Q: The target is a peptidase M15A C-terminal domain-containing protein from a marine sediment metagenome.

Target sequence: MTYLEFCLAIRELQMSARFSVTSWWRSPERNKKVGGVGNSWHLCGRGLDVIPDTDEDRAEILRLAPILDLEVINEGDHLHLEPKK

Starting minibinder: SSLAEIIDELLEEFMESGDFEGFLDALEDVIKEKLGKKGGSSSAKDAYKLLKTLKEEFKELDDDDDDDDDDDSNKMFRIFLALISIILVLIKEQ

A model of the two together, with the target as the first chain:
């Protein structure tokens, strides 16, 4: 998946589900400050942490993300989105 | 399209470097070239204005240890996706 394809997938997801983005791109300085790993997806803008607005929005993200070639990881207080392998 | 290839290469370079500000600077240069060559389109002018706004917002967001990072990330990402949408229109016009 190219980065442009990733951006288009997230845009498509945003059209079908409401969520707020709590973390996206991080500078190398910011990543160190928050204890991020050196190969974090957030360093290249392919990591996206989101909080769905409602349970219905959460369900829609879980349904659509695999169709859009996205991996969804439940990290407790948010969902982490990244490219599928 | 050659513009689409240039944009994709800039995005991949950003991925390897993590240099988002450098990506924005390079993208600005690409858009400036489109504006200066053959009667820049209204879409190219709109893309440039949005890019300049994004660069200024990014600088203001990154200059402190503000506890509003979640709101800032959401705002920056929404602006970035708007910019991508405008770039896709420019690619189609090419």
């Amino acid at each position: 998946m190219t980065y442009l394809e990733f951006c288009l997938a997230i845009r498509e997801l945003q059209m079908s589900a409401r969520f707020s983005v709590t973390s996206w791109w991080r500078s190398p300085e910011r990543n160190k400050k928050v204890g991020g790993v050196g190969n974090s997806w957030h360093l290249c803008g392919r990591g996206l942490d989101v909080i769905p607005d409602t349970d219905e929005d959460r369900a829609e993200i879980l349904r659509l993300a695999p169709i859009l070639d996205l991996e969804v990881i439940n990290e407790g207080d948010h969902l982490h989105l990244e490219p599928k392998k | 399209s050659s513009l689409a290839e240039i944009i994709d290469e800039l995005l991949e370079e950003f991925m390897e470097s993590g240099d988002f500000e450098g990506f924005l600077d390079a993208l600005e240069d690409v858009i400036k070239e489109k504006l200066g060559k053959k009667g820049g389109s209204s879409s190219a002018k709109d893309a440039y204005k949005l890019l300049k706004t994004l660069k200024e917002e990014f600088k203001e967001l990154d200059d402190d240890d503000d506890d509003d990072d979640d709101d800032d990330s959401n705002k920056m990402f929404r602006i970035f996706l708007a910019l991508i949408s405008i770039i896709l229109v420019l690619i189609k016009e090419q």

A: Every structure and outcome here comes from a structure prediction model, with no binding measured.

Q: Round one makes the binder swaps D62V and L81R. What happens?

A: The calculation disfavors them, so the start remains the incumbent, the best design so far. Binder Asp62, in helix 3, has no steady contact to lose, but Leu81, in helix 4, rests on target Cys7. The variant cannot be placed confidently, perhaps because arginine brings charge to a nonpolar contact.

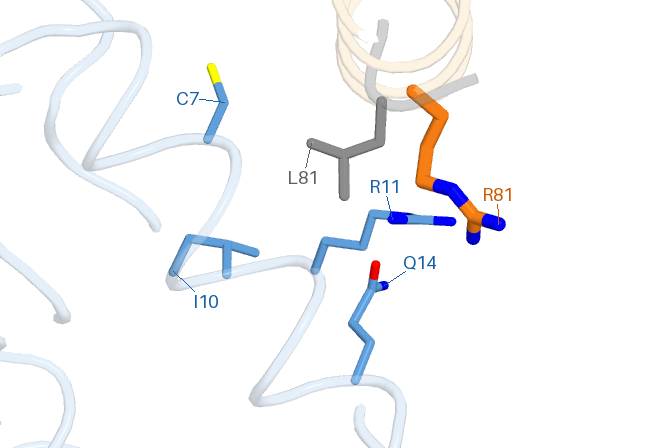
L81R beside target Cys7, Ile10, Arg11 and Gln14, with the old side chain gray, the new one orange and the target's residues blue. Throughout, dashed lines are the polar contacts of just the one model drawn; the text follows the consensus of the predictions, so the two can differ.

Q: What about F14W, G18N and L81K?

A: These are disfavored, with no reliable placement. In the incumbent, Phe14 in helix 1 lies against target Trp25, which Gly18 in the following loop grazes. Larger residues may crowd that spot, and position 81 again turns positive, but the effects cannot be separated.

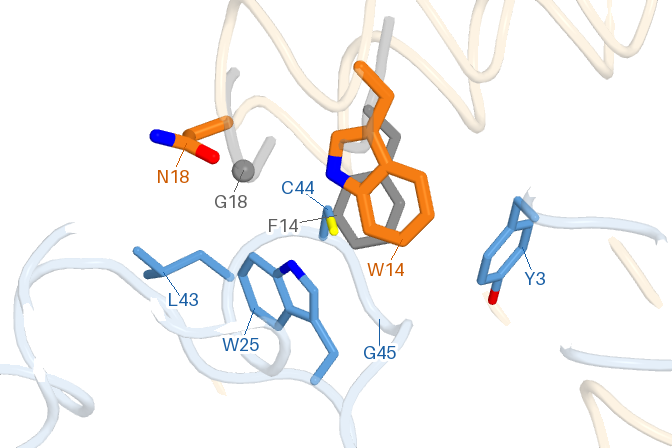
F14W and G18N near target Tyr3, Trp25, Leu43 and Cys44.

Q: How do D65H and D70K fare?

A: The calculation is essentially indifferent, and the incumbent stays. The binder's loop residue Asp65 gives up a salt bridge to target Lys33, while position 70, in helix 4, touches target Thr22 with either charge. Neither acid seems essential.

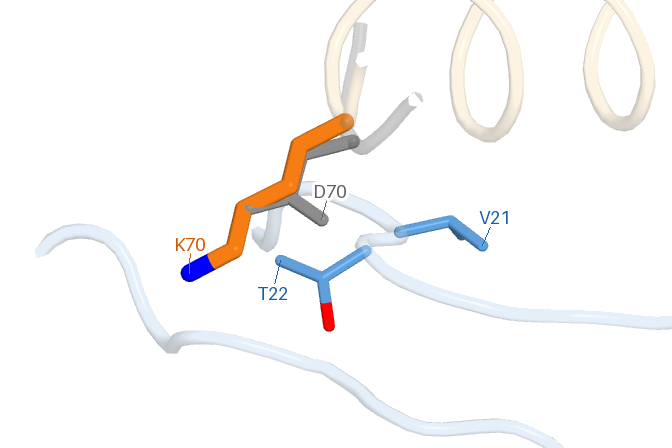
D70K beside target Val21 and Thr22.

Q: And F20L with S73Q?

A: The pair is favored and becomes the incumbent. Leu20, in helix 2, keeps phenylalanine's contacts with target Trp24 and Trp25. In helix 4, Ser73 only brushes the target, whereas the longer Gln73 lies along target Thr22 and Ser23 and hydrogen-bonds to Trp24's backbone. That reach plausibly helps, though neither swap is tested alone.

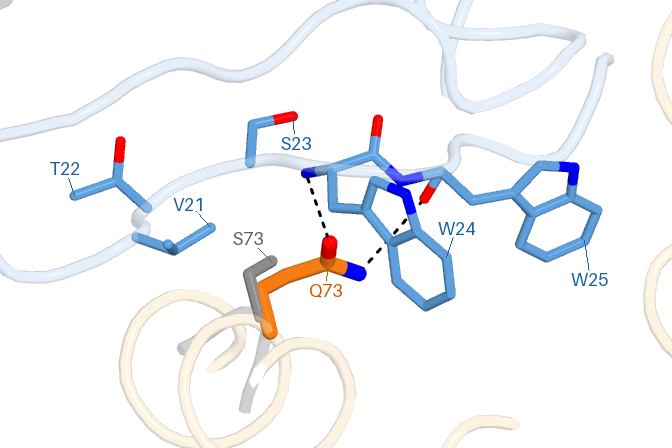
S73Q along target Val21 through Trp25.

Q: What comes of F14V and F77Q?

A: They are strongly disfavored. Binder Phe14 had been touching target Tyr3, Trp25 and Cys44, and Phe77, in helix 4, sat among target Ile10, Val21, Trp24 and Leu48. No confident complex emerges, and a polar glutamine probably suits that greasy pocket poorly.

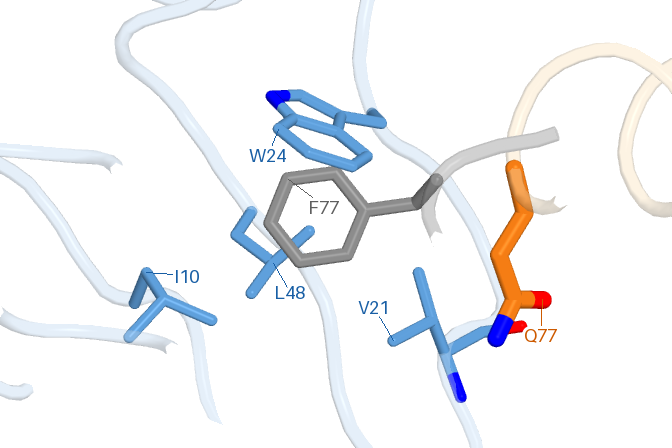
F77Q among target Ile10, Val21, Trp24 and Leu48.

Q: Suppose the swaps are F14L, D67P and D70P?

A: The calculation favors this set, and all three carry forward. Binder Leu14 keeps only the contact with target Trp25, Pro67 in the loop has no steady partner, and Pro70 touches target Thr22 as aspartate did. The contacts don't explain the gain, though prolines might stiffen the approach to helix 4.

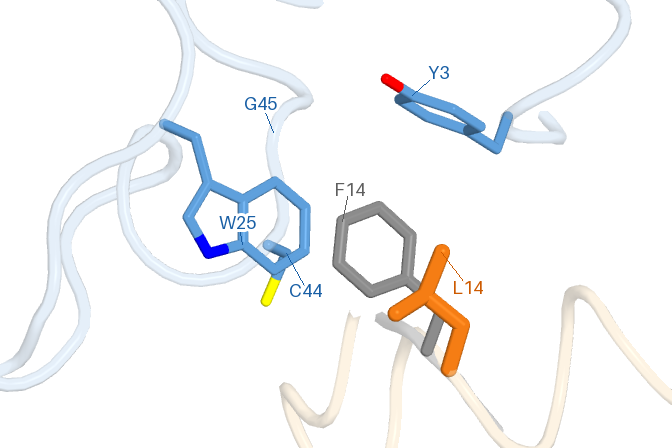
F14L near target Tyr3, Trp25, Cys44 and Gly45.

Q: Where do D68W and Q73R lead?

A: To a heavily disfavored design. The binder's loop loses the salt bridge from Asp68 to target Arg30, and tryptophan finds nothing in exchange. Arg73 bonds to the backbone of target Thr22 instead of Trp24 and Trp25, and the binder shifts. Either loss could be responsible.

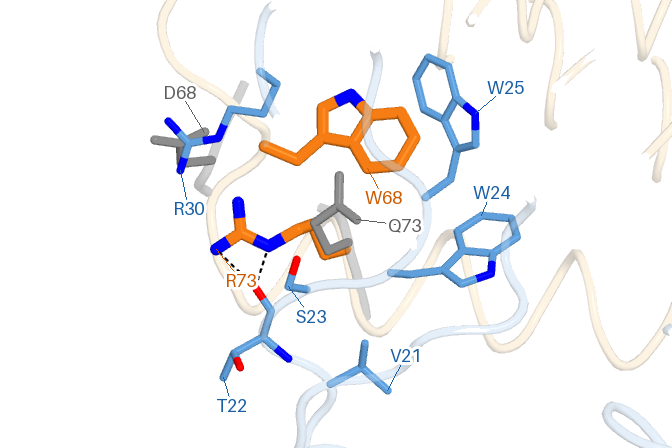
Q73R and D68W with target Thr22, Trp24, Trp25 and Arg30.

Q: What do M15F and L20A do?

A: They are disfavored by a wide margin. In helix 1, Met15 touches target Tyr3 and Arg46, while Phe15 spreads over Tyr3, Trp24, Trp25, Cys44 and Gly45. However, the small Ala20 lets go of target Trp25, and binder Gln73 loses its bond to that residue's backbone. Broader contact in one place apparently cannot cover these losses.

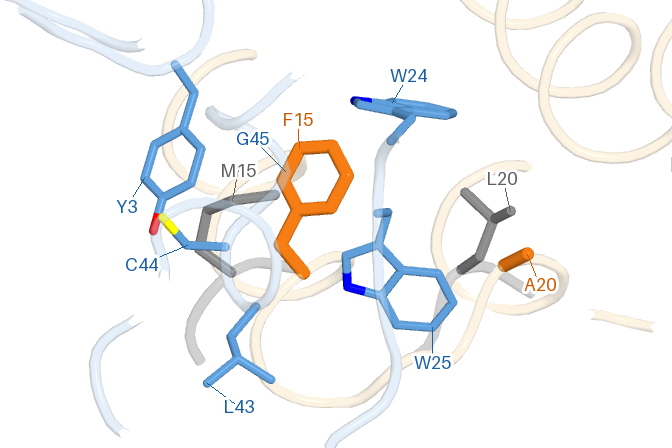
M15F and L20A near target Tyr3, Trp24, Trp25 and Cys44, with the old binder laid onto the new pose.

Q: How about G18S, F80N and L88V?

A: The calculation disfavors the trio. Binder Ser18 still just grazes target Trp25. In helix 4, Phe80 covers target Tyr3, Cys7 and Trp24, whereas Asn80 hydrogen-bonds to Tyr3 and stays on Trp24 but leaves Cys7. Val88, further along, keeps target Leu8 but not Leu4. Thinner nonpolar coverage is a likely cost.

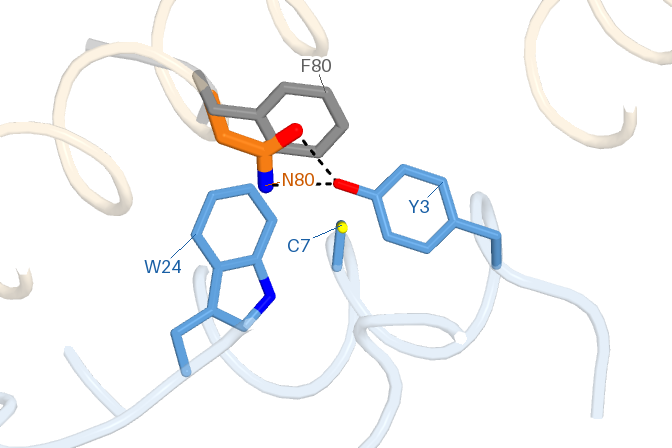
F80N beside target Tyr3, Cys7 and Trp24.

Q: What is the verdict on L11S and P70K?

A: This pair is disfavored. In helix 1, Leu11 only skims target Tyr3 and Leu4, while Ser11 meets Tyr3 and bonds to Cys44's backbone. Lys70 keeps the contact with target Thr22. But binder Met15 leaves target Tyr3 and Arg46, and Gln73 loses its bond to target Trp25, so the rearrangement may cost more than it adds.

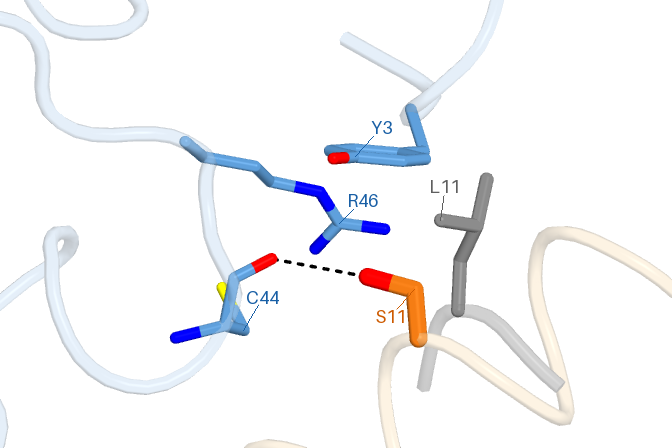
L11S near target Tyr3, Cys44 and Arg46, with the old binder laid onto the new pose.

Q: And L20F with F77Y?

A: The calculation disfavors them. Binder Phe20 touches target Trp24 where leucine touched Trp25. Tyr77 occupies the same pocket as phenylalanine, but its hydroxyl gains no hydrogen bond. An unpaired polar group could be the penalty, as could the lost Trp25 contact.

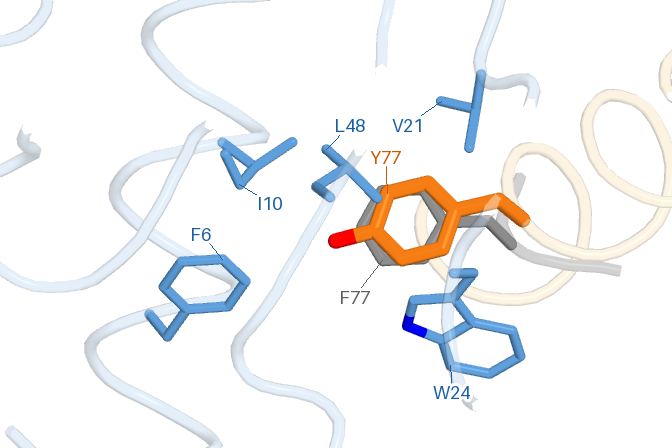
F77Y among target Phe6, Ile10, Val21, Trp24 and Leu48.

Q: What follows from Q73L and L81I?

A: A sharply disfavored variant, whose placement is uncertain. Leucine's side chain cannot form the hydrogen bonds that binder Gln73 makes to the backbone of target Trp24 and Trp25. Isoleucine keeps position 81 nonpolar, though its branching may fit target Cys7 differently.

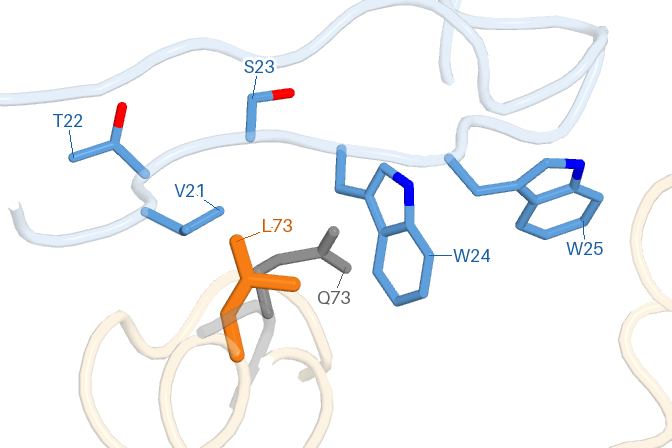
Q73L along target Val21 through Trp25.

Q: How are L14I and S85R received?

A: They are disfavored. Binder Ile14 loses leucine's contact with target Trp25. Ser85, in helix 4, hydrogen-bonds to target Arg11, and arginine replaces that bond with a close approach of positive charges, which is probably repulsive.

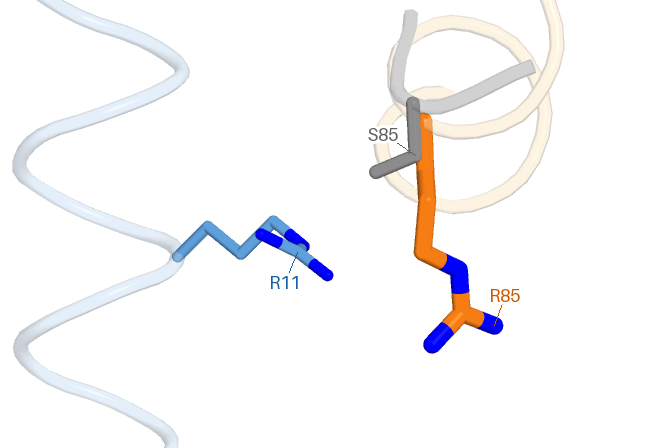
S85R beside target Arg11.

Q: What if F77Y, F80W and L81M come together?

A: The calculation strongly disfavors that combination. Binder Tyr77 keeps its pocket, and Trp80 hydrogen-bonds to target Tyr3, but both Trp80 and Met81 leave target Cys7, the methionine moving to Arg11. The binder shifts, suggesting that this face of helix 4 cannot absorb so much reshaping.

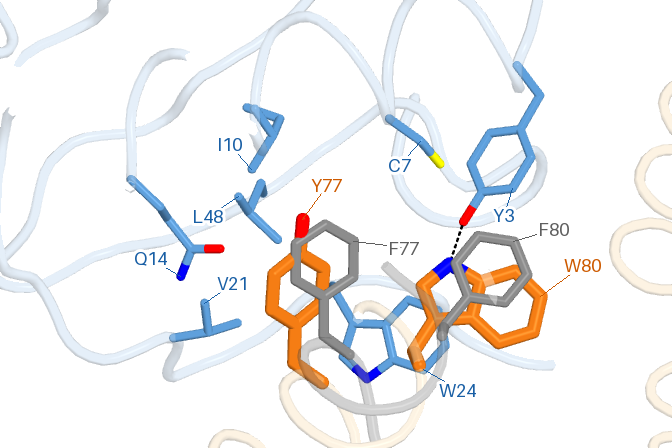
F77Y and F80W near target Tyr3, Cys7, Ile10 and Trp24.

Q: And M15V, Q73H and N74Y?

A: These are greatly disfavored, leaving no dependable model of the complex. In the incumbent, Met15 reaches target Tyr3 and Arg46, Gln73 bonds to the target backbone, and Asn74, in helix 4, touches target Ser20 and hydrogen-bonds to Val21's backbone. Bulky rings at 73 and 74 may spoil that close polar fit.

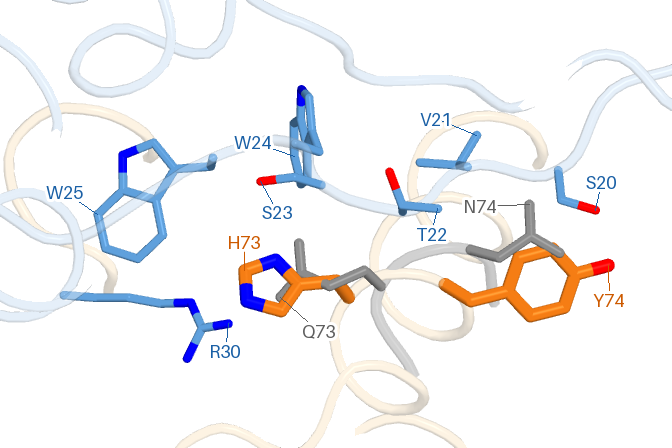
Q73H and N74Y along target Ser20 through Trp25.

Q: What do F77W and L88D bring?

A: A design the calculation favors, which takes over as incumbent. Binder Trp77 keeps phenylalanine's pocket contacts and adds a hydrogen bond to target Gln14, something tyrosine did not manage. Asp88 gives up target Leu4, stays on Leu8 and forms a salt bridge with Arg11. Either new polar link could contribute.

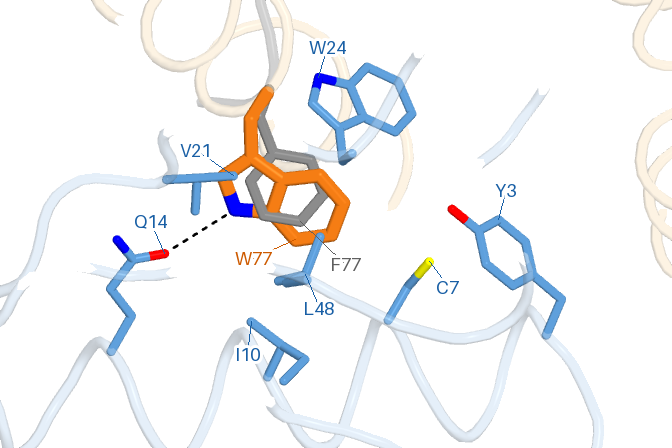
F77W among target Ile10, Gln14, Val21, Trp24 and Leu48.

Q: What about D62M and W77F?

A: They are strongly disfavored. Binder Phe77 still occupies the pocket but cannot bond to target Gln14. Asp62 by now hydrogen-bonds to target Trp41, and methionine loses that link, while binder Phe58 and Leu61 also leave Trp41. Both sites may matter.

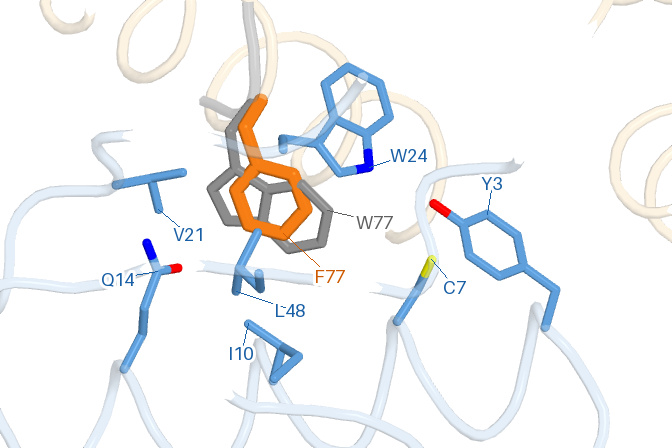
W77F among target Ile10, Gln14, Val21, Trp24 and Leu48.

Q: How do D8E and D88V turn out?

A: The calculation favors them, and both are kept. In helix 1, the longer Glu8 settles against target Leu4, which aspartate only brushed. Val88 stays on target Leu8 without the salt bridge to Arg11, so that bridge looks dispensable. Binder Gly18 and Leu20 also gain backbone bonds to target Leu43 and Trp41 respectively, which may account for some of the gain.

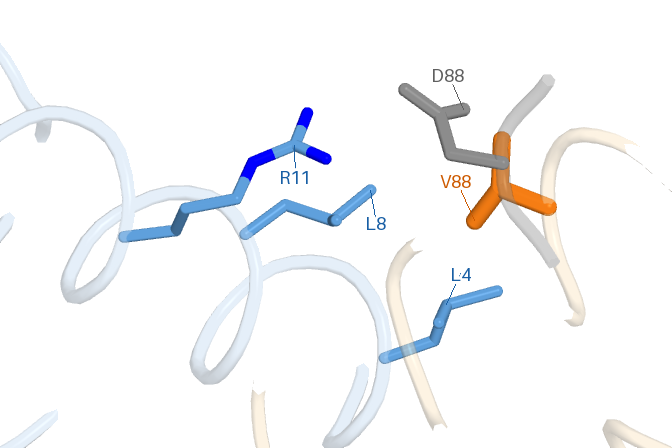
D88V near target Leu4, Leu8 and Arg11.

Q: Which design is best overall?

A: This last incumbent, which the calculation favors by far over the start, with a confidently predicted interface. It carries D8E, F14L, F20L, D67P, D70P, S73Q, F77W and L88V.

Final sequence: SSLAEIIEELLEELMESGDLEGFLDALEDVIKEKLGKKGGSSSAKDAYKLLKTLKEEFKELDDDDDPDDPDDQNKMWRIFLALISIIVVLIKEQ

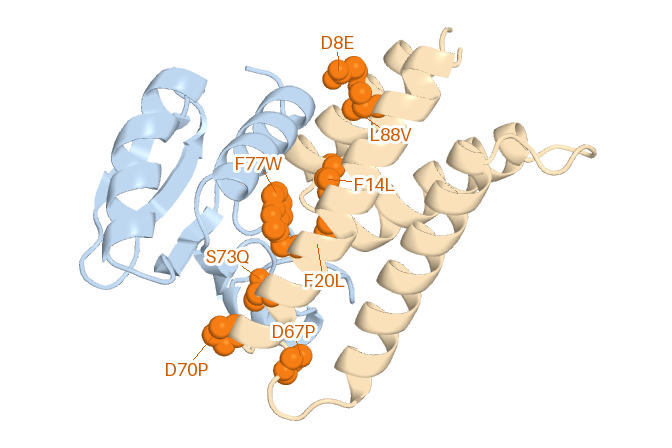
The final complex, with the target pale blue, the binder pale orange and side chains that differ from the start as orange spheres.

Q: What does this target want from a binder?

A: The predictions favor a helix 4 that combines nonpolar packing with well-placed hydrogen bonds. Trp77 fills the pocket of target Ile10, Val21, Trp24 and Leu48 and bonds to Gln14, while Phe80 and Leu81 cover target Cys7. Gln73 and Asn74 supply amides for the target backbone between Val21 and Trp25, and the small, polar Ser85 pairs with target Arg11.

Elsewhere, they favor leucines at binder positions 14 and 20, Met15 and Gly18, which together meet the target's Trp25 and its loop from Trp41 to Arg46. Binder Phe58 and Leu61 add nonpolar contact with target Trp25 and Trp41, and Asp68 faces target Ser27 and Arg30. Positions 70 and 88 seem more tolerant.

Disfavored designs put positive charge at binder positions 81 or 85, placed small polar residues at 77 or 80, shrank position 20 to alanine, or replaced Gln73. These are the changes to avoid, with the caution that every swap came with others, so each one's share is inferred.